Student: The target is the Phage-Barnase-EndoU-ColicinE5/D-RelE like nuclease 4 domain-containing protein of Salsuginibacillus halophilus: MPSRTTYINNKYLGLLKPRSFFVQNAGRGMALSANNHTIQDIAQMYHNNLLHKMYIFHLKGNRPPVKVKFDEGHLAHLIGLHYFDFKRSEALFQDLLDGKITWQTLKKRNKGNYKQFQYRMYYIIHLHDVLQKGRLAVYDGHLKADLMIYHRAEKQYLSLGLYEIDSKHHIYVPTTFMENKKNRLAEAEHYEVKKREVKKV

The starting design is a 76-residue minibinder: SEEDAKEFEENGEDTKENVESLFSKISVLSKTKPAKYREKLKSLQKDFAKAVKEKDLELLFLVNMAANDLYIELSQ

This is the structural model for those sequences.
Amino acid sequence: MPSRTTYINNKYLGLLKPRSFFVQNAGRGMALSANNHTIQDIAQMYHNNLLHKMYIFHLKGNRPPVKVKFDEGHLAHLIGLHYFDFKRSEALFQDLLDGKITWQTLKKRNKGNYKQFQYRMYYIIHLHDVLQKGRLAVYDGHLKADLMIYHRAEKQYLSLGLYEIDSKHHIYVPTTFMENKKNRLAEAEHYEVKKREVKKV
Amino acid sequence: SEEDAKEFEENGEDTKENVESLFSKISVLSKTKPAKYREKLKSLQKDFAKAVKEKDLELLFLVNMAANDLYIELSQ
Repeated sequence: MPSRTTYINNKYLGLLKPRSFFVQNAGRGMALSANNHTIQDIAQMYHNNLLHKMYIFHLKGNRPPVKVKFDEGHLAHLIGLHYFDFKRSEALFQDLLDGKITWQTLKKRNKGNYKQFQYRMYYIIHLHDVLQKGRLAVYDGHLKADLMIYHRAEKQYLSLGLYEIDSKHHIYVPTTFMENKKNRLAEAEHYEVKKREVKKV
Repeated sequence: SEEDAKEFEENGEDTKENVESLFSKISVLSKTKPAKYREKLKSLQKDFAKAVKEKDLELLFLVNMAANDLYIELSQ
């Protein structure tokens, strides 16, 4: 019996119950799961659009700019591979591009971490909007980041954590990507962005 | 909400167990370290209890990431 609910993109067998024909249904998380990109797809998007670029955010109020650099190692960290016992190596990014590391690989290595990152990486396709349109805020929470840049899409506040690695040149690297239903940065100090540039490095 | 609670029930159990396991390991490793590490653990345990009580999957995921980070730092 079909249920008319407002779920996922859907089909479960059982409705109201649940929605995807290949995945047990459960609210919005399961609908999103049915549309997940592979890790290889995410790596290819990163390679084509972000790798070896620097985003420069020029700020109001005579603050120094914020420069965000995207290198090979950063994607593995954004996917959370350091939580799955992968050793850092230059070959790790190539393994991602070659499709040698899959969501099934991660599930087998650590079931407890796996679902969180698959769930969150559904939204990674909006990373360009976060960089192009996002608000920049000071971060003082639990995660390794000095700033967050965030943008609202698909009813979520999508944020990219930025960690300063060179205070002399104001260079940051991306460390984490998160989604939240609520704006957890609403009360944070915000830096107003005057101009955004992208340069190849 | 009922949808949030259902999502927590269906998608949070493995992560909840992982956080509990990480807390046990952190408790052991932190005994020989500066007090700031045990204070961080206490803060995460408080947020974990809140996430479970309120069925807050997003807070649970945040605590899980922070616990992983703390464990990795202590294991170096």

Where do they meet?

Tutor: Binder helix 1 runs past the target's Arg28, Lys111 to Asn113, and Tyr119. Helix 2 meets the target's loop residue His142, while helix 3 stretches from its Lys181 and Arg184 across Gln116 to Tyr83. All structures and binding changes here are computed, not measured. Each step is compared with the reference, the best design so far.

Student: What does Asn18His do?

Tutor: It gives a predicted gain and becomes the reference. Like asparagine, this helix 1 histidine rests against target Gly112 and hydrogen-bonds to Asn113, so its own contacts explain little. Elsewhere, binder Asn11 and Leu57 newly engage target Tyr119, which may contribute.

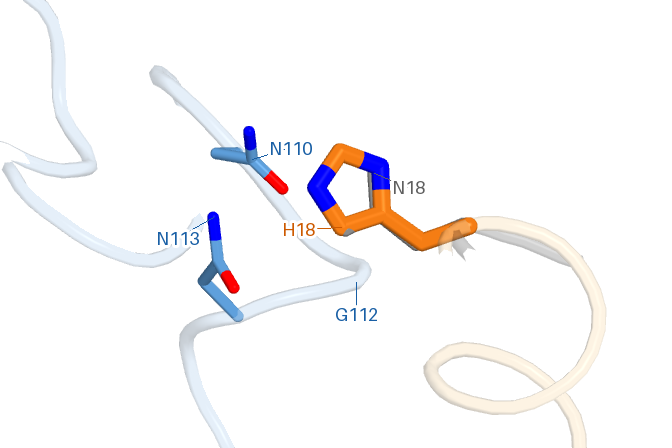
Asn18His near target Gly112 and Asn113, with the old side chain gray, the new one orange and target residues blue. In every panel, a dashed line is a polar contact in that particular model; some don't hold up in repeat predictions, and the text doesn't count them.

Student: And Glu7Phe + Asp69Tyr?

Tutor: A large predicted loss, with no reliable bound arrangement. Glu7 in helix 1 forms salt bridges with target Arg28 and Lys181 and hydrogen-bonds to Tyr119; Asp69 in helix 3 hydrogen-bonds to target Tyr83. Bulky rings replace both acids, and either could be responsible.

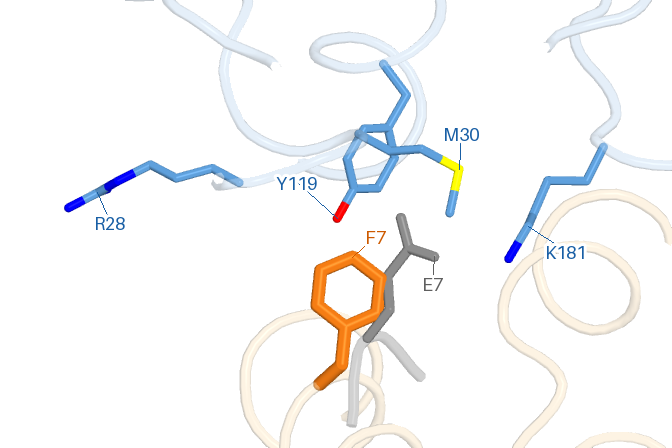
Glu7Phe with target Arg28, Tyr119 and Lys181.

Student: What about Asp14Pro + Glu58Gln?

Tutor: The predicted loss is large, and the binder's placement becomes uncertain. Asp14 pairs with target Lys111, and Glu58 in helix 3 with target Arg28 and Arg184. Both charges vanish, and proline tends to disrupt helices, but these effects can't be separated.

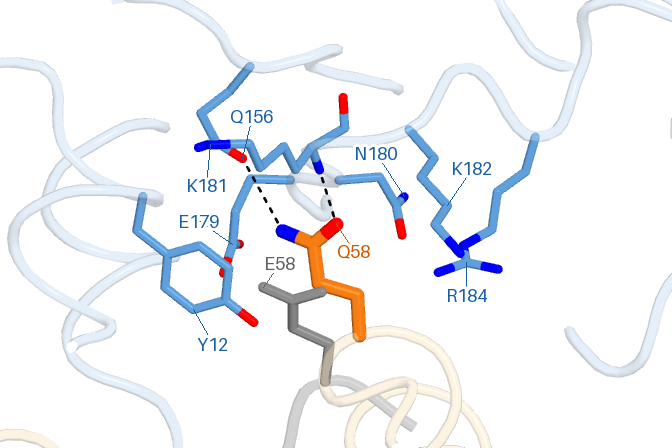
Glu58Gln beside target Asn180, Lys181 and Arg184.

Student: How does Asn11Gln + Asp56Gln fare?

Tutor: The pair brings a predicted loss. In helix 1, Gln11 gives up asparagine's hydrogen bond to target Tyr119 and only grazes Lys115. In the loop before helix 3, neutral Gln56 loses the salt bridge to target Arg184. Either could matter.

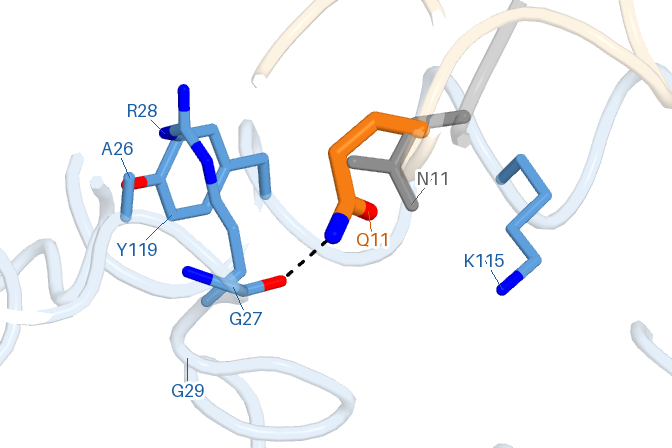
Asn11Gln near target Lys115 and Tyr119.

Student: Glu58Asp + Asn68Val?

Tutor: Predicted binding is essentially unchanged, so the reference stays. The shorter Asp58 keeps the bridge to target Arg28, loses Arg184 and sits near the like-charged Glu179. Val68 in helix 3 still touches target Tyr83, but its side chain cannot hydrogen-bond to Asn113.

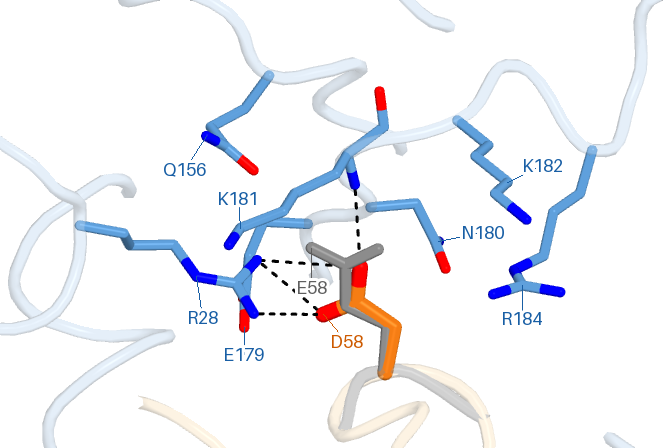
Glu58Asp among target Arg28, Glu179, Lys181 and Arg184.

Student: What happens with Lys16Ile + Glu58Asp?

Tutor: This is a predicted gain, and both swaps enter the reference. Position 16 in helix 1 has no lasting target contact with either residue. Asp58 behaves as before, holding target Arg28 and the Lys181 backbone. The contacts don't explain the gain, and neither swap can be credited alone.

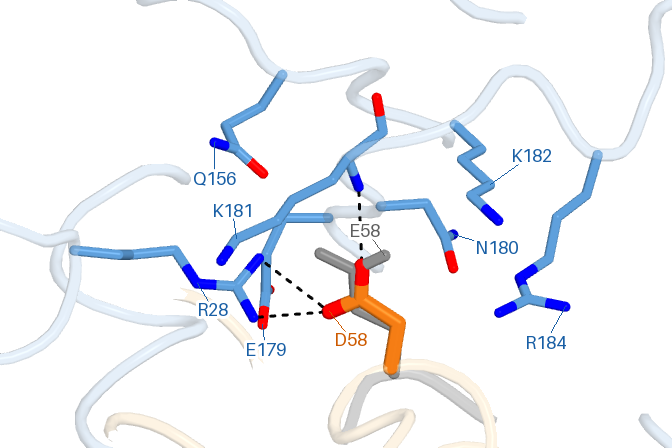
Glu58Asp with target Arg28, Asn180 and Lys181.

Student: And Asp69Leu?

Tutor: The model predicts a loss. Leucine still lies against target Tyr83 but lacks aspartate's hydrogen bond, and the backbone of binder Met65 loses its bond to that tyrosine too. Nonpolar contact alone seems insufficient here.

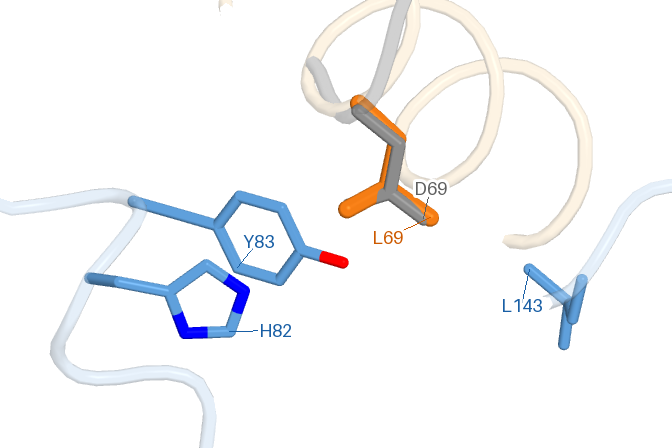
Asp69Leu beside target His82 and Tyr83.

Student: What does Asp56Asn do?

Tutor: It leads to a predicted loss. Asparagine is about the same size but neutral, and the salt bridge to target Arg184 disappears with nothing steady in its place. That points to the charge, and fits the earlier result with Gln56.

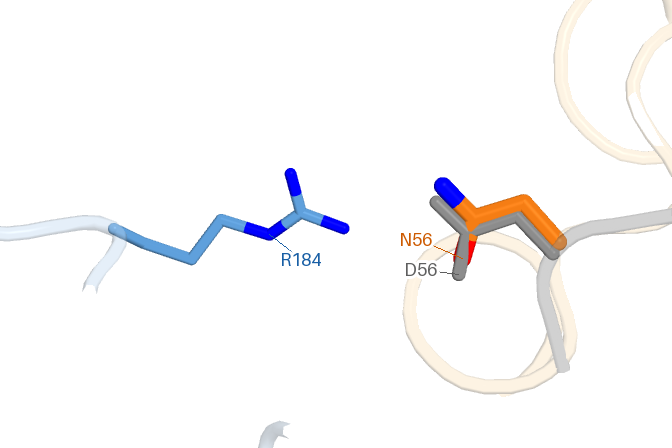
Asp56Asn facing target Arg184.

Student: How about Asn11Phe?

Tutor: A predicted loss follows. In the current reference, Asn11 hydrogen-bonds to both target Lys115 and Tyr119, whereas phenylalanine only leans on Tyr119. Binder Leu57 also loses that tyrosine. Gln11 missed those bonds too, so the spot probably suits a short polar side chain.

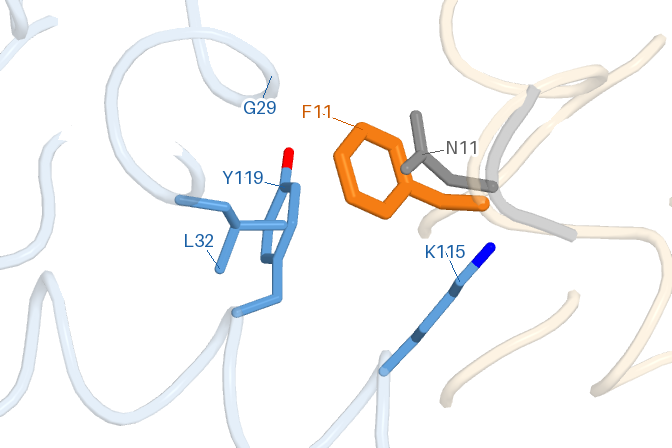
Asn11Phe with target Lys115 and Tyr119.

Student: And Met65Ser?

Tutor: Here there is a predicted gain, and Ser65 joins the reference. Methionine, midway along helix 3, nestles against target Tyr83, Gln116, Leu143 and Met178. Serine gives up the last two, keeps the Tyr83 contacts and hydrogen-bonds to Gln116 and Arg120. Satisfying those polar groups apparently outweighs the lost hydrophobic packing.

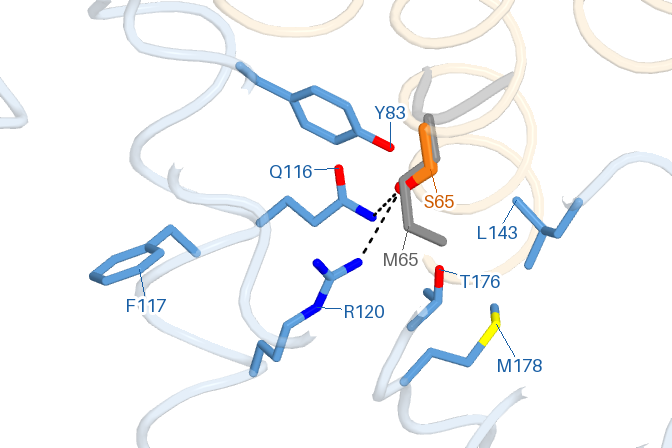
Met65Ser among target Tyr83, Gln116, Arg120 and Leu143.

Student: What comes of Asp47Ser?

Tutor: No real change is predicted, and Asp47 stays. Either residue hydrogen-bonds from helix 2 to target His142, suggesting that the bond needs no negative charge.

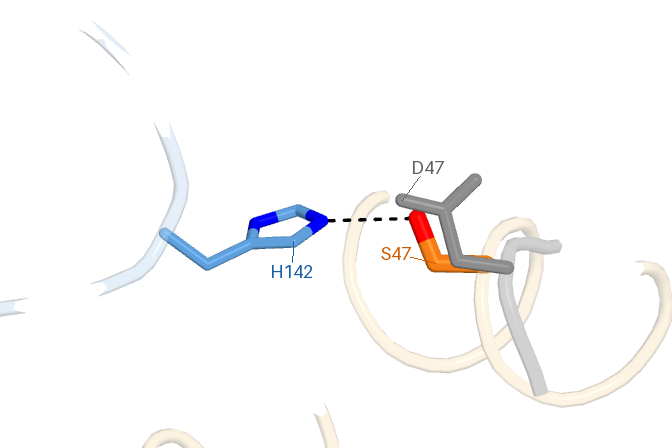
Asp47Ser beside target His142.

Student: Lys40Arg?

Tutor: The prediction is about level, so the swap is dropped. Lys40, also in helix 2, touches target His142 and hydrogen-bonds to its backbone. Arginine keeps the charge but neither contact, at no evident cost.

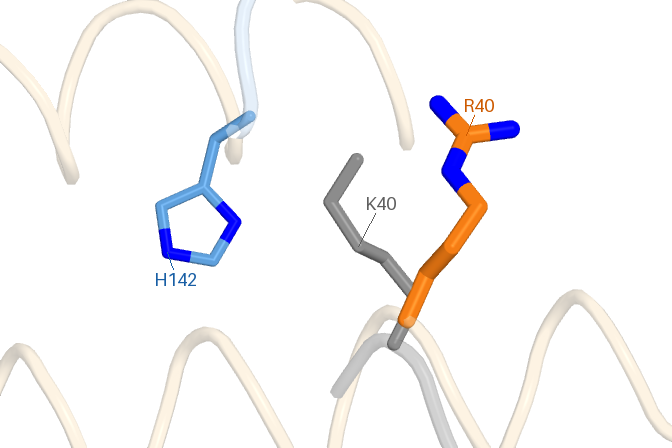
Lys40Arg near target His142.

Student: And Lys40Ile?

Tutor: Predicted binding holds steady, and lysine remains. Isoleucine also lets go of target His142, while binder Ser43 picks up a hydrogen bond to it. Together, these two steps suggest position 40 contributes little.

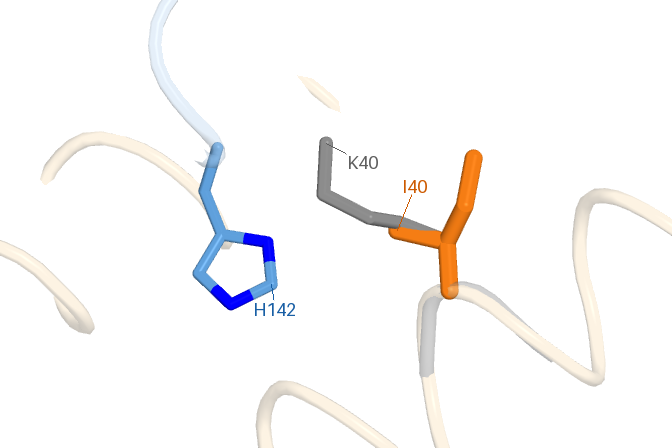
Lys40Ile near target His142.

Student: What about His18Asn, the original residue?

Tutor: It makes no appreciable predicted difference, so His18 is kept. Asparagine makes the same contacts with target Gly112 and Asn113, though binder Thr15 loses its bond to the Gly112 backbone. Histidine's earlier advantage may depend on the surrounding sequence.

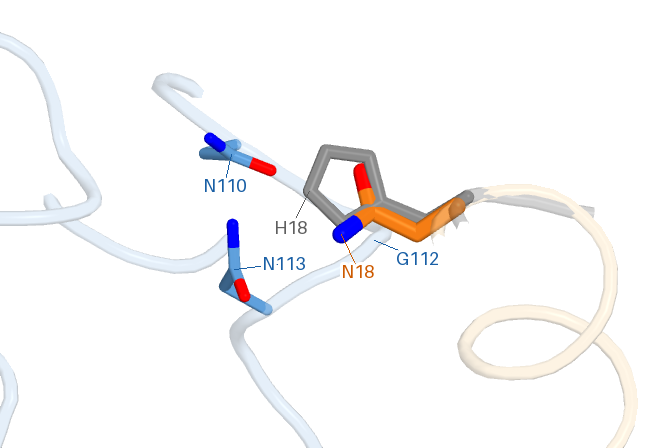
His18Asn with target Gly112 and Asn113.

Student: How does Leu57Ile do?

Tutor: It is neutral in the prediction and isn't carried forward. Leu57, at the start of helix 3, rests on target Tyr119, while isoleucine only brushes that ring and Arg28. Close packing here seems dispensable.

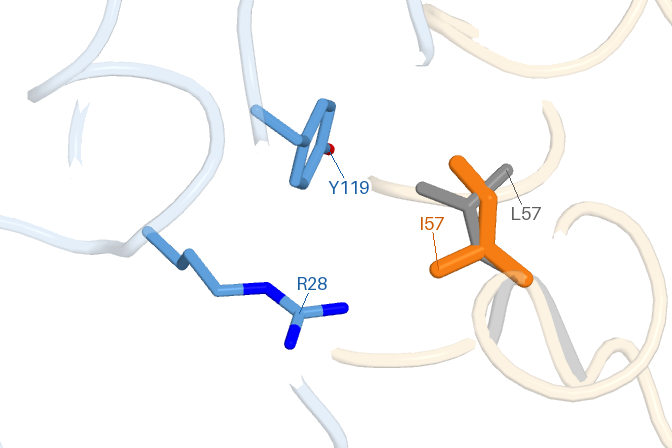
Leu57Ile near target Arg28 and Tyr119.

Student: And Phe61Trp?

Tutor: The result is a predicted loss. Tryptophan keeps this helix 3 position's contacts with target Lys115, Gln116 and Tyr119. However, binder Glu7 loses its hold on Tyr119, and Asn11 its bond to Lys115. The larger ring may crowd these helix 1 neighbors.

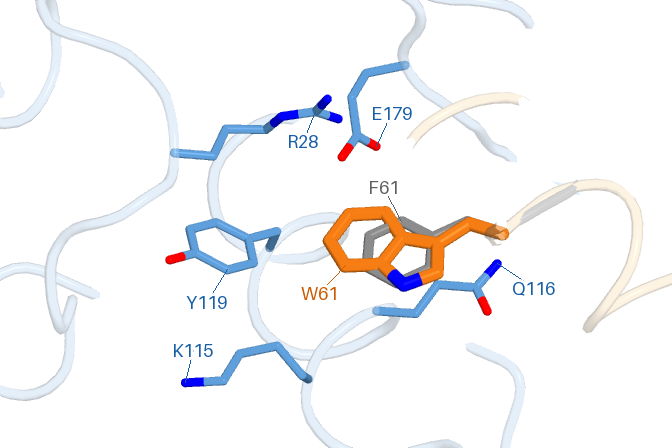
Phe61Trp against target Lys115, Gln116 and Tyr119.

Student: What does Asp58Leu do?

Tutor: It causes a large predicted loss. Leucine touches target Glu179 and Asn180 but forfeits the Arg28 salt bridge and the hydrogen bond to the Lys181 backbone. Binder Glu7 loses its Arg28 bridge as well. This basic patch appears to need an acid, which both aspartate and glutamate supply.

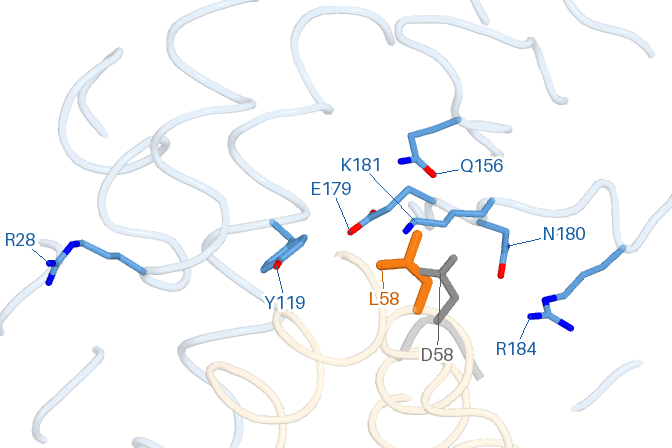
Asp58Leu among target Arg28, Glu179, Asn180 and Lys181.

Student: Which design comes out best overall?

Tutor: The one carrying Lys16Ile + Asn18His + Glu58Asp + Met65Ser, with a large predicted gain over the start and a confidently modelled interface: SEEDAKEFEENGEDTIEHVESLFSKISVLSKTKPAKYREKLKSLQKDFAKAVKEKDLDLLFLVNSAANDLYIELSQ

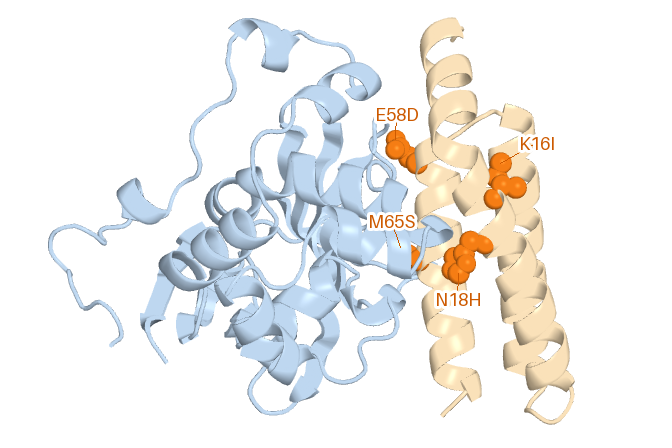
The final complex, with the target pale blue, the binder pale orange and side chains that differ from the start as orange spheres.

Student: So what does this target want from a binder?

Tutor: The predictions favor acids facing its basic patch: binder position 58 toward Arg28 and Lys181, and 56 toward Arg184. Binder Glu7 and Asp14 also form salt bridges, though neither is changed alone.

They also favor short polar side chains that make hydrogen bonds: Asn11 toward target Lys115 and Tyr119, Ser65 toward Gln116 and Arg120, and Asp69 toward Tyr83. At binder position 61, phenylalanine is preferred to the bulkier tryptophan. Positions 18, 40, 47 and 57 tolerate the alternatives tried.

What the predictions argue against is neutralizing the acids at 56 and 58, or trading the hydrogen bonds at 11 and 69 for hydrophobic contact.